The target was the small subunit of exodeoxyribonuclease 7 from Candidatus Curtissbacteria, or possibly one domain of it.

Target sequence: MAKDFNFTKALSRLEEIVQKLEKQDLDLEESVNLLAEGLTLHKKCQDQLKHAQSKIDKLLSVKGGELK

Starting sequence of the 80-residue minibinder: MNEGESLEEKDRRLHEILLKIIKNVLRKVARAEGKISPERWRSLAKFVSEAYIAVGLMLGMSLEEILKEIEETIEEGRAQ

Computed backbone of the complex, before any changes:
Amino acid sequence: MAKDFNFTKALSRLEEIVQKLEKQDLDLEESVNLLAEGLTLHKKCQDQLKHAQSKIDKLLSVKGGELK
Amino acid sequence: MNEGESLEEKDRRLHEILLKIIKNVLRKVARAEGKISPERWRSLAKFVSEAYIAVGLMLGMSLEEILKEIEETIEEGRAQ
């Protein structure tokens, strides 16, 4: 249940990171660590979006003749 | 079920949020100049600036616009 990547939760975490950076007096290292987390979440979200797009292309029976 | 957001809209929102994070951290890096080693400062500034460029390009900004914003953010931090 909680071990699957959840896109909506990832977006909520990113917004939480923004609020922490804006409201808290975080030191430089903490701020850089939050950015690094944000970049990791971004990559996972992008991978999930690309995976979803690939499934849509398959469902539409792409006519390229290269369906593997 | 996806009435509120398409895949394209979700991707754009993701990049917009990430850019806010990047801008905030870049300001903090700029304010740290002179307070940490020059080597550490250049490493962090490079890291954050490269993230800014990557995300800005994904949002459709030109490289010239992105570099100008990075410079302005660093100069703003130095003034503090």
């Amino acid at each position: 249940m909680a071990k699957d990547f959840n896109f909506t939760k990832a977006l909520s975490r990113l917004e939480e990171i923004v609020q922490k950076l804006e409201k808290q007096d975080l030191d430089l290292e903490e701020s850089v660590n939050l950015l690094a987390e944000g970049l990791t979440l971004h990559k996972k979200c992008q991978d999930q979006l690309k995976h979803a797009q690939s499934k849509i292309d398959k469902l539409l029976s792409v006519k390229g003749g290269e369906l593997k | 079920m996806n009435e509120g957001e398409s895949l394209e809209e979700k991707d754009r929102r993701l990049h917009e949020i990430l850019l806010k994070i990047i801008k905030n951290v870049l300001r903090k890096v700029a304010r740290a100049e002179g307070k940490i080693s020059p080597e550490r400062w250049r490493s962090l500034a490079k890291f954050v600036s490269e993230a800014y460029i990557a995300v800005g390009l994904m949002l459709g900004m030109s490289l010239e616009e992105i570099l100008k914003e990075i410079e302005e953010t660093i100069e703003e931090g130095r003034a503090q």

The site on the target was mostly helical, with nonpolar residues such as Val18, Leu21, Val32, Leu35 and Leu39 alongside the polar Glu22, Glu29, His42 and Gln46. The binder faced it with two helices, and the starting design served as the first lead. All structures and binding outcomes described here came from computational prediction, and none was measured.

Carrying L14Y/I17M, the binder was predicted to be impaired in binding relative to the starting design. In its first helix, Leu14 had rested against target Leu11, His42 and Cys45, and Ile17 against target Leu14 and Glu15. The variant could not be placed reliably. A bulky tyrosine or a flexible methionine may have fitted less well, but their effects were not separated.

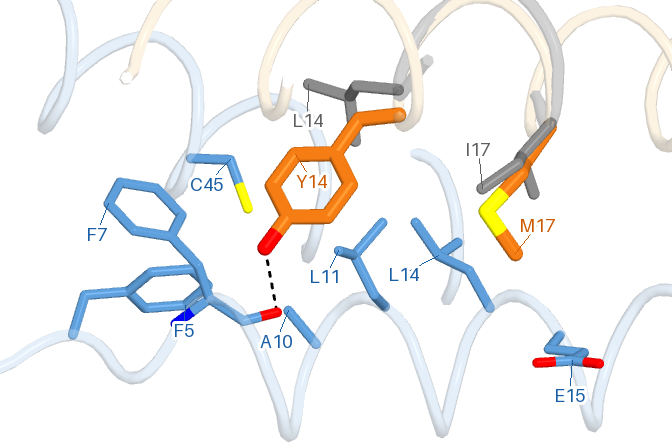
L14Y/I17M is shown with old side chains in gray, new ones in orange and target residues, including Leu11, Leu14, Glu15 and Cys45, in blue. These views use one predicted model apiece and draw its polar contacts as dashes; the text follows the consensus of the predictions, so the two can differ.

The complex with the binder bearing L14R/I17V was likely looser than with the current lead. Arginine brought a charge to a largely nonpolar contact, while valine shortened the side chain facing target Leu14. Either could have been costly, and no dependable structure emerged to distinguish them.

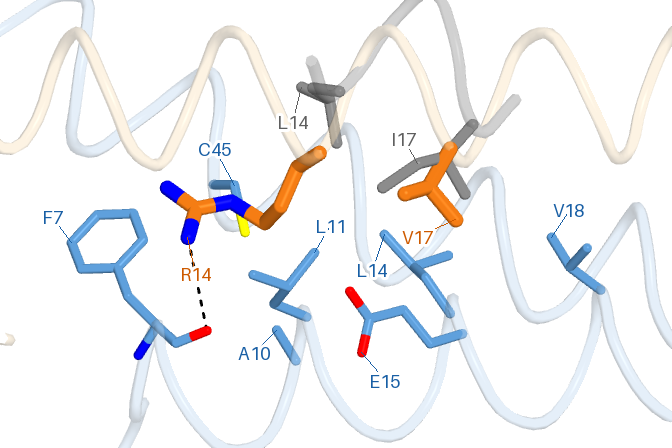
L14R/I17V is shown near target Leu11, Leu14, Glu15 and Cys45.

The I21A/V25L variant was expected to lose much of its affinity. Binder Ile21 had lain against target Ile17, Val18, Leu21 and Leu35, and binder Val25, a helical turn away, against target Leu21, Ser31, Val32 and Leu35. The new binding geometry was uncertain. Alanine plausibly left a cavity in this nonpolar patch, and the larger leucine may have crowded it.

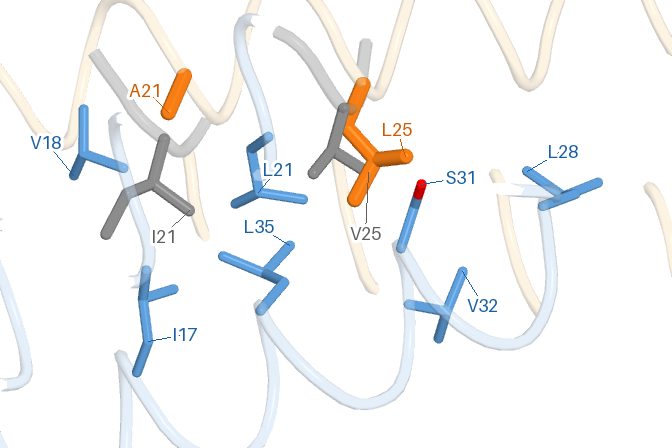
I21A/V25L is shown with target Val18, Leu21, Val32 and Leu35.

With I21F/V25T, the binder was predicted to grip the target far worse, and it had no well-defined position. Phenylalanine put a rigid ring in place of isoleucine, and threonine kept the shape of valine but introduced a hydroxyl. The result suggested that the same patch was sensitive to shape, polarity or both.

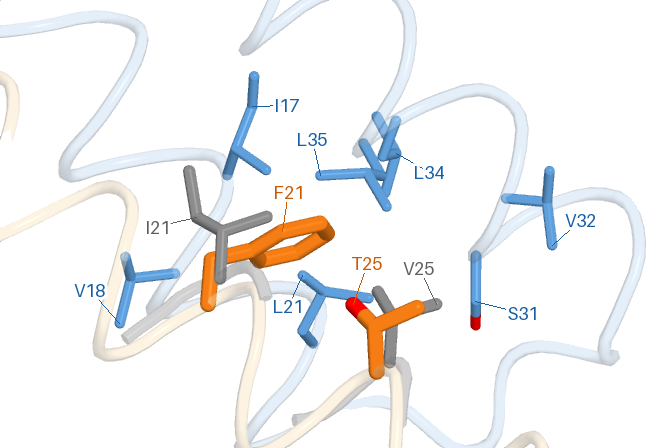
I21F/V25T is overlaid on the earlier design's pose, beside target Val18, Leu21, Val32 and Leu35.

Carrying K10Q/L44A, the binder was essentially unchanged in predicted binding. Glutamine preserved the contact that lysine had made with target Phe7. In the second helix, alanine only grazed target Leu28 and Val32, where leucine had packed, while binder Phe47 gained a contact with target Ala36. Both positions appeared to allow some variation, but the current lead was retained.

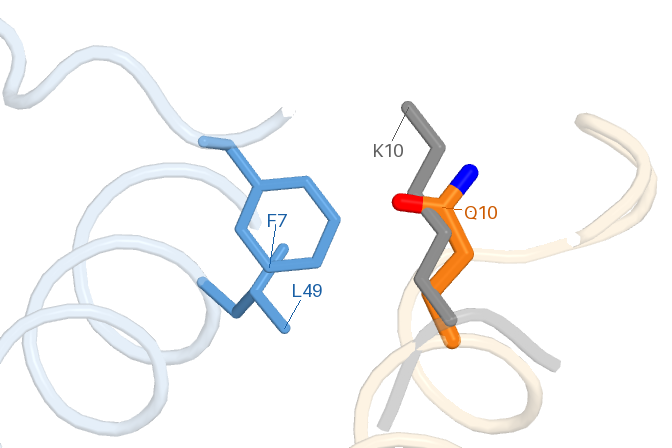
K10Q is shown with target Phe7 and Leu49.

The complex formed with L14I/V25Q was likely much looser than with the current lead, and its arrangement could not be established. Isoleucine moved the branch point of binder residue 14 closer to the backbone. Glutamine placed a long, polar side chain where valine had met target Leu21, Val32 and Leu35, whose side chains could offer a buried amide no hydrogen bonds. Either change may have contributed.

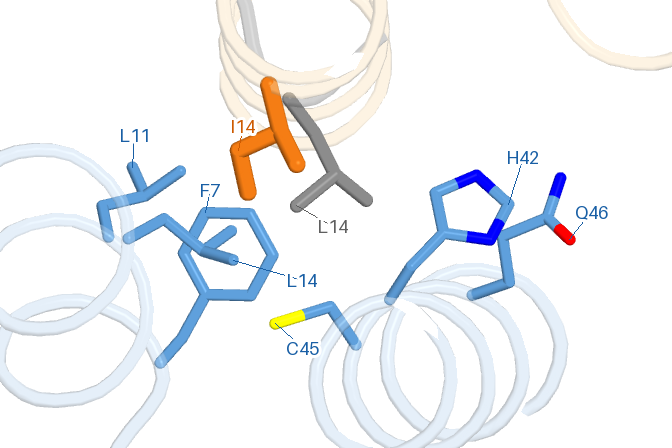
L14I is overlaid on the earlier design's pose, near target Leu11, His42 and Cys45.

The K10E/H15F variant was predicted to lose affinity. Binder His15 had both packed against target His42 and hydrogen-bonded to it, a bond that the phenylalanine side chain could not make. Glutamate meanwhile reversed the charge beside target Phe7. Without a trustworthy model of the complex, both remained possible causes.

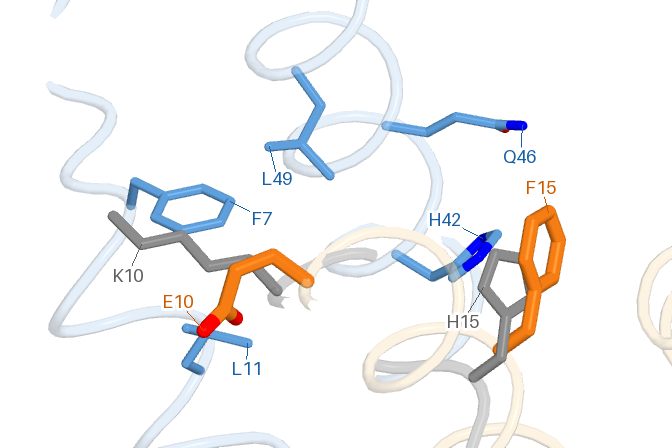
K10E/H15F is shown with target Phe7, His42, Gln46 and Leu49.

With L7M/A32N, the modelled grip on the target was weaker. These replacements lay at opposite ends of the first helix. Binder Leu7 had lightly brushed target Leu49, Ala52, Gln53 and Ile56, whereas methionine settled against Leu49. Asparagine packed against target Leu28, which alanine had scarcely reached. These closer contacts did not explain the decline.

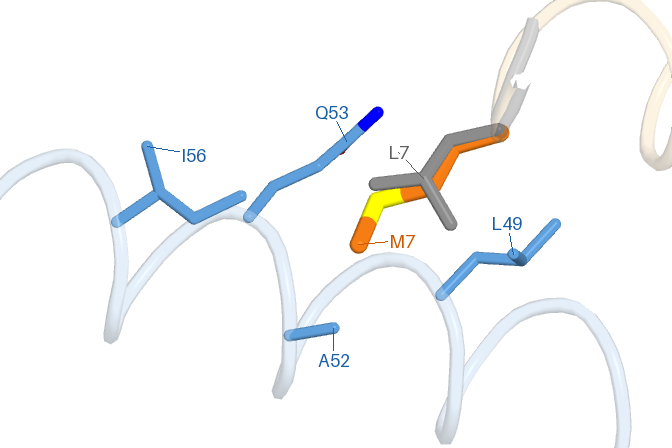
L7M is shown with target Leu49, Ala52, Gln53 and Ile56.

Carrying K10P/A32L, the binder was severely impaired in computed binding and could not be positioned with confidence. Proline, which lacks a backbone amide hydrogen, may have disrupted the first helix where lysine had met target Phe7. The added bulk of leucine near target Leu28 could also have played a part.

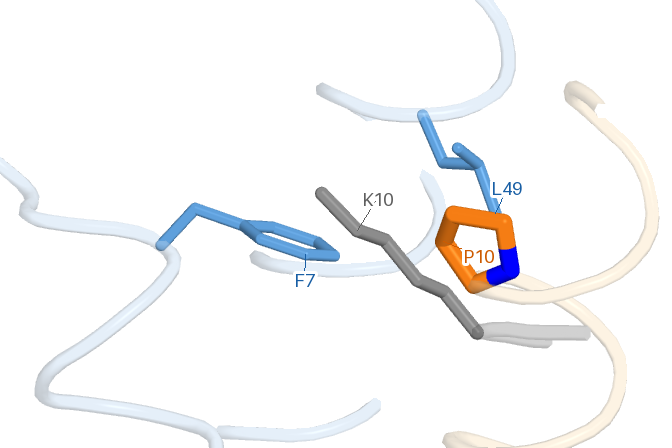
K10P is shown beside target Phe7 and Leu49.

The complex bearing L7F/V25Y was likely far looser than that of the current lead, still the starting design. Aromatic rings replaced both the lightly engaged Leu7 and the closely packed Val25 of the binder. No reliable placement resulted, but crowding by tyrosine was plausible, since every variant altering Val25 had fared very poorly, though always with a second replacement.

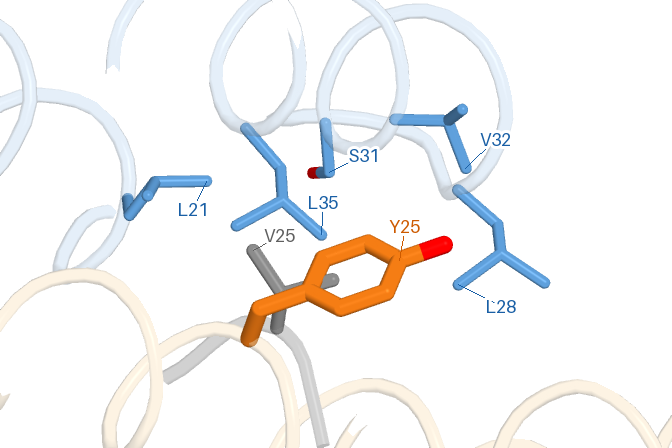
V25Y is shown among target Leu21, Leu28, Ser31, Val32 and Leu35.

The N2L/N24L variant was expected to gain affinity, and it became the current lead. Binder residue 2, in a loop, made no persistent target contact before or after. Binder Asn24 had touched target Leu21 and hydrogen-bonded to its backbone; leucine gave up that bond and packed against both Leu21 and Glu22. Binder Lys28 also lost its bond to that backbone, but binder Lys20 gained a salt bridge to target Glu22, and binder His15 a hydrogen bond to target Gln46. Wider nonpolar coverage may have helped, although N24L was not tested alone.

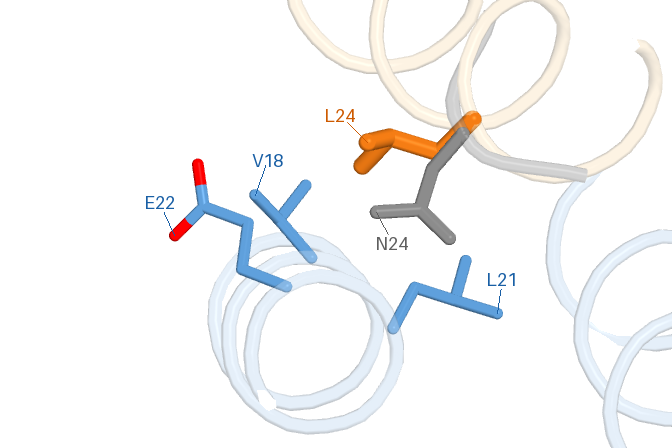
N24L is shown with target Val18, Leu21 and Glu22.

With H15N/R31A added, the binder was predicted to grip the target far better, and this variant became the current lead. Binder His15 had packed against and hydrogen-bonded to target His42 and Gln46, whereas asparagine kept only the bond to His42. Binder Leu14 gained packing against target His42 and Gln46, and binder Met58 against His42, while binder Phe47 lost touch with target Val32. The smaller asparagine perhaps let its neighbors approach more closely. Binder residue 31 had no lasting target contact in either form, but alanine favors helices and may have contributed indirectly.

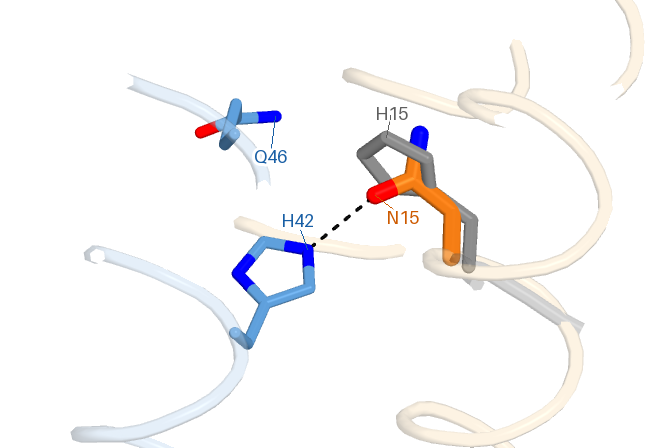
H15N is shown with target His42 and Gln46.

Carrying E3D/L44I, the binder showed about the same predicted binding, and the step was not carried forward. Neither acidic residue at loop position 3 engaged the target steadily. Isoleucine at binder position 44 retained contact with target Leu28 but not Val32. Binder Lys28 lost a hydrogen bond to the backbone of target Leu26, and binder Ile36 lost contact with target Leu28, suggesting that this end of the interface tolerated small losses.

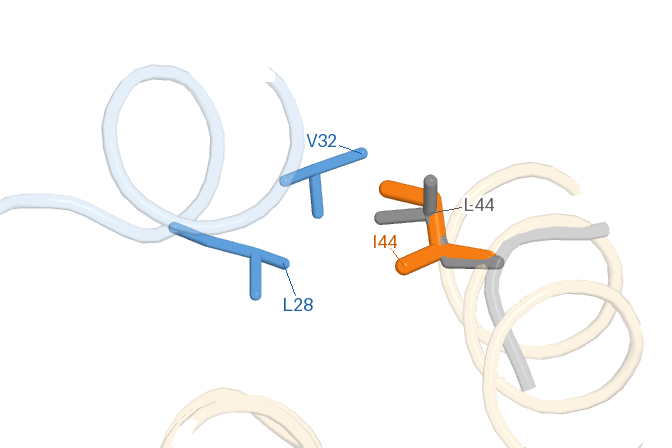
L44I is shown with target Leu28 and Val32.

The complex formed with N15K/I17T was likely looser than with the current lead. Lysine lay against target His42 without the hydrogen bond that asparagine had made. Threonine still met target Leu14 and Glu15 but offered less nonpolar surface than isoleucine. Binder Leu14 gained contact with target Leu14, while binder Leu7 parted from target Ala52 and Gln53, and binder Lys10 from target Leu49. The missing bond, the reduced packing or both could have accounted for the result.

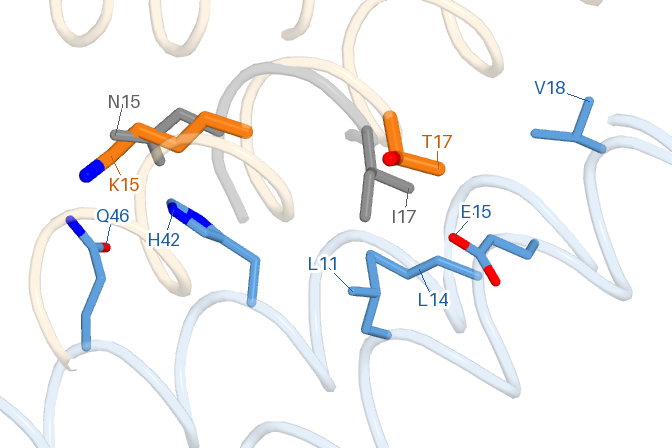
N15K/I17T is shown with target Leu14, Glu15, His42 and Gln46.

The I21Y/I22W variant was predicted to suffer a large loss of affinity, and its bound orientation was unresolved. Binder Ile21 had occupied the patch around target Val18 and Leu21, while binder Ile22 had only skimmed target Leu35. The large aromatic side chains probably hindered close packing of the helices.

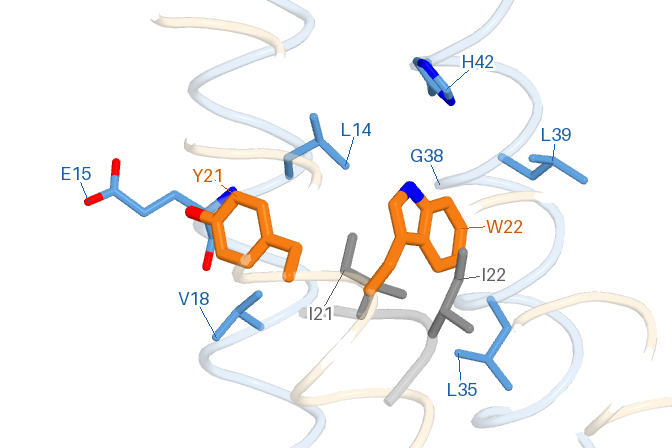
I21Y/I22W is shown near target Val18, Leu35, Gly38 and Leu39.

With L14R/K28Y, the computed grip was far worse. Binder Leu14 had packed against target His42, Cys45 and Gln46; arginine kept Cys45 but otherwise lay against target Phe7, Leu11 and Leu14. Binder Lys28 had bonded to the backbone of target Leu26 and touched Ser31. Tyrosine bonded instead to the backbones of target Leu21 and Gln24, packing against them and against Leu26 and Ser31. Binder Ala32 gained contact with target Leu28, but binder Leu7 lost target Ala52 and Gln53, and binder Lys10 lost target Phe7. The cost of burying a charge may have outweighed the new contacts, consistent with the earlier step containing L14R.

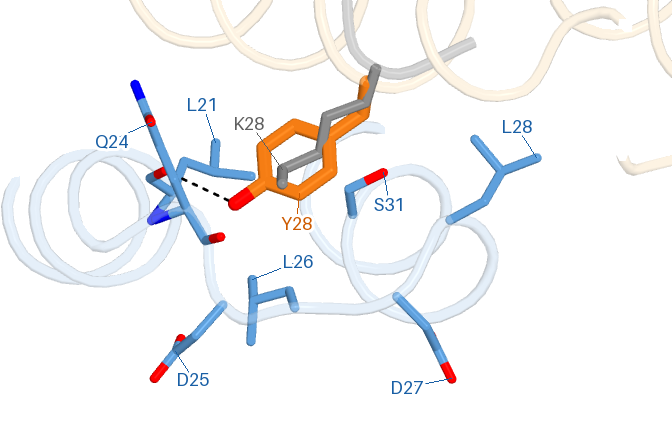
K28Y is shown with target Leu21, Gln24, Leu26 and Ser31.

The best design overall carried N2L/H15N/N24L/R31A. It was predicted to bind far better than the starting design, and its interface was modelled with confidence.

Final sequence: MLEGESLEEKDRRLNEILLKIIKLVLRKVAAAEGKISPERWRSLAKFVSEAYIAVGLMLGMSLEEILKEIEETIEEGRAQ

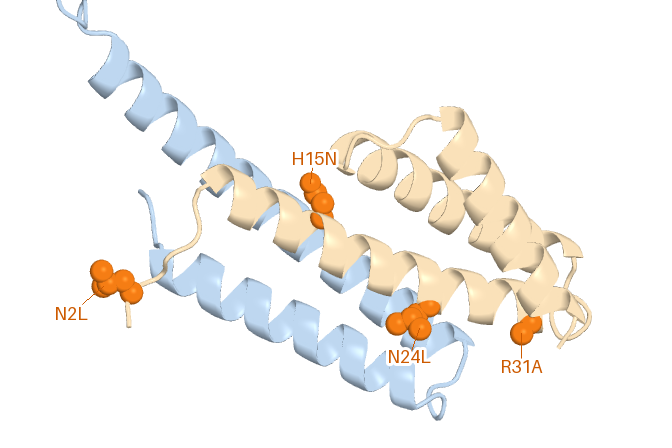
The whole final complex is shown with the target in pale blue, the binder in pale orange and the side chains that differ from the start as orange spheres.

Taken together, the predictions favored a binder whose first helix presented an aliphatic stripe of Leu14, Ile17, Leu18, Ile21 and Val25, extended by Leu24 over target Leu21 and Glu22. They also favored a compact hydrogen-bonding side chain, binder Asn15, opposite target His42. Binder Leu24 and Asn15 arrived with Leu2 and Ala31, respectively, so their individual contributions remained inferred. On the binder's second helix, Phe47, Val48 and Ala51 covered target Leu35 and Leu39, Met58 met target His42 and Gln46, and Arg40 paired with target Glu29, although none of these was varied. Binder position 44 accepted alanine or isoleucine, and position 10 accepted glutamine.

The predictions disfavored variants that put aromatic bulk, charge or polarity into the aliphatic stripe, and even modest reshaping there accompanied losses, consistently large when binder position 21 or 25 was involved. They also went against variants with proline in the first helix or without the hydrogen bond to target His42. A close fit of suitable side chains appeared to matter more than additional contacts.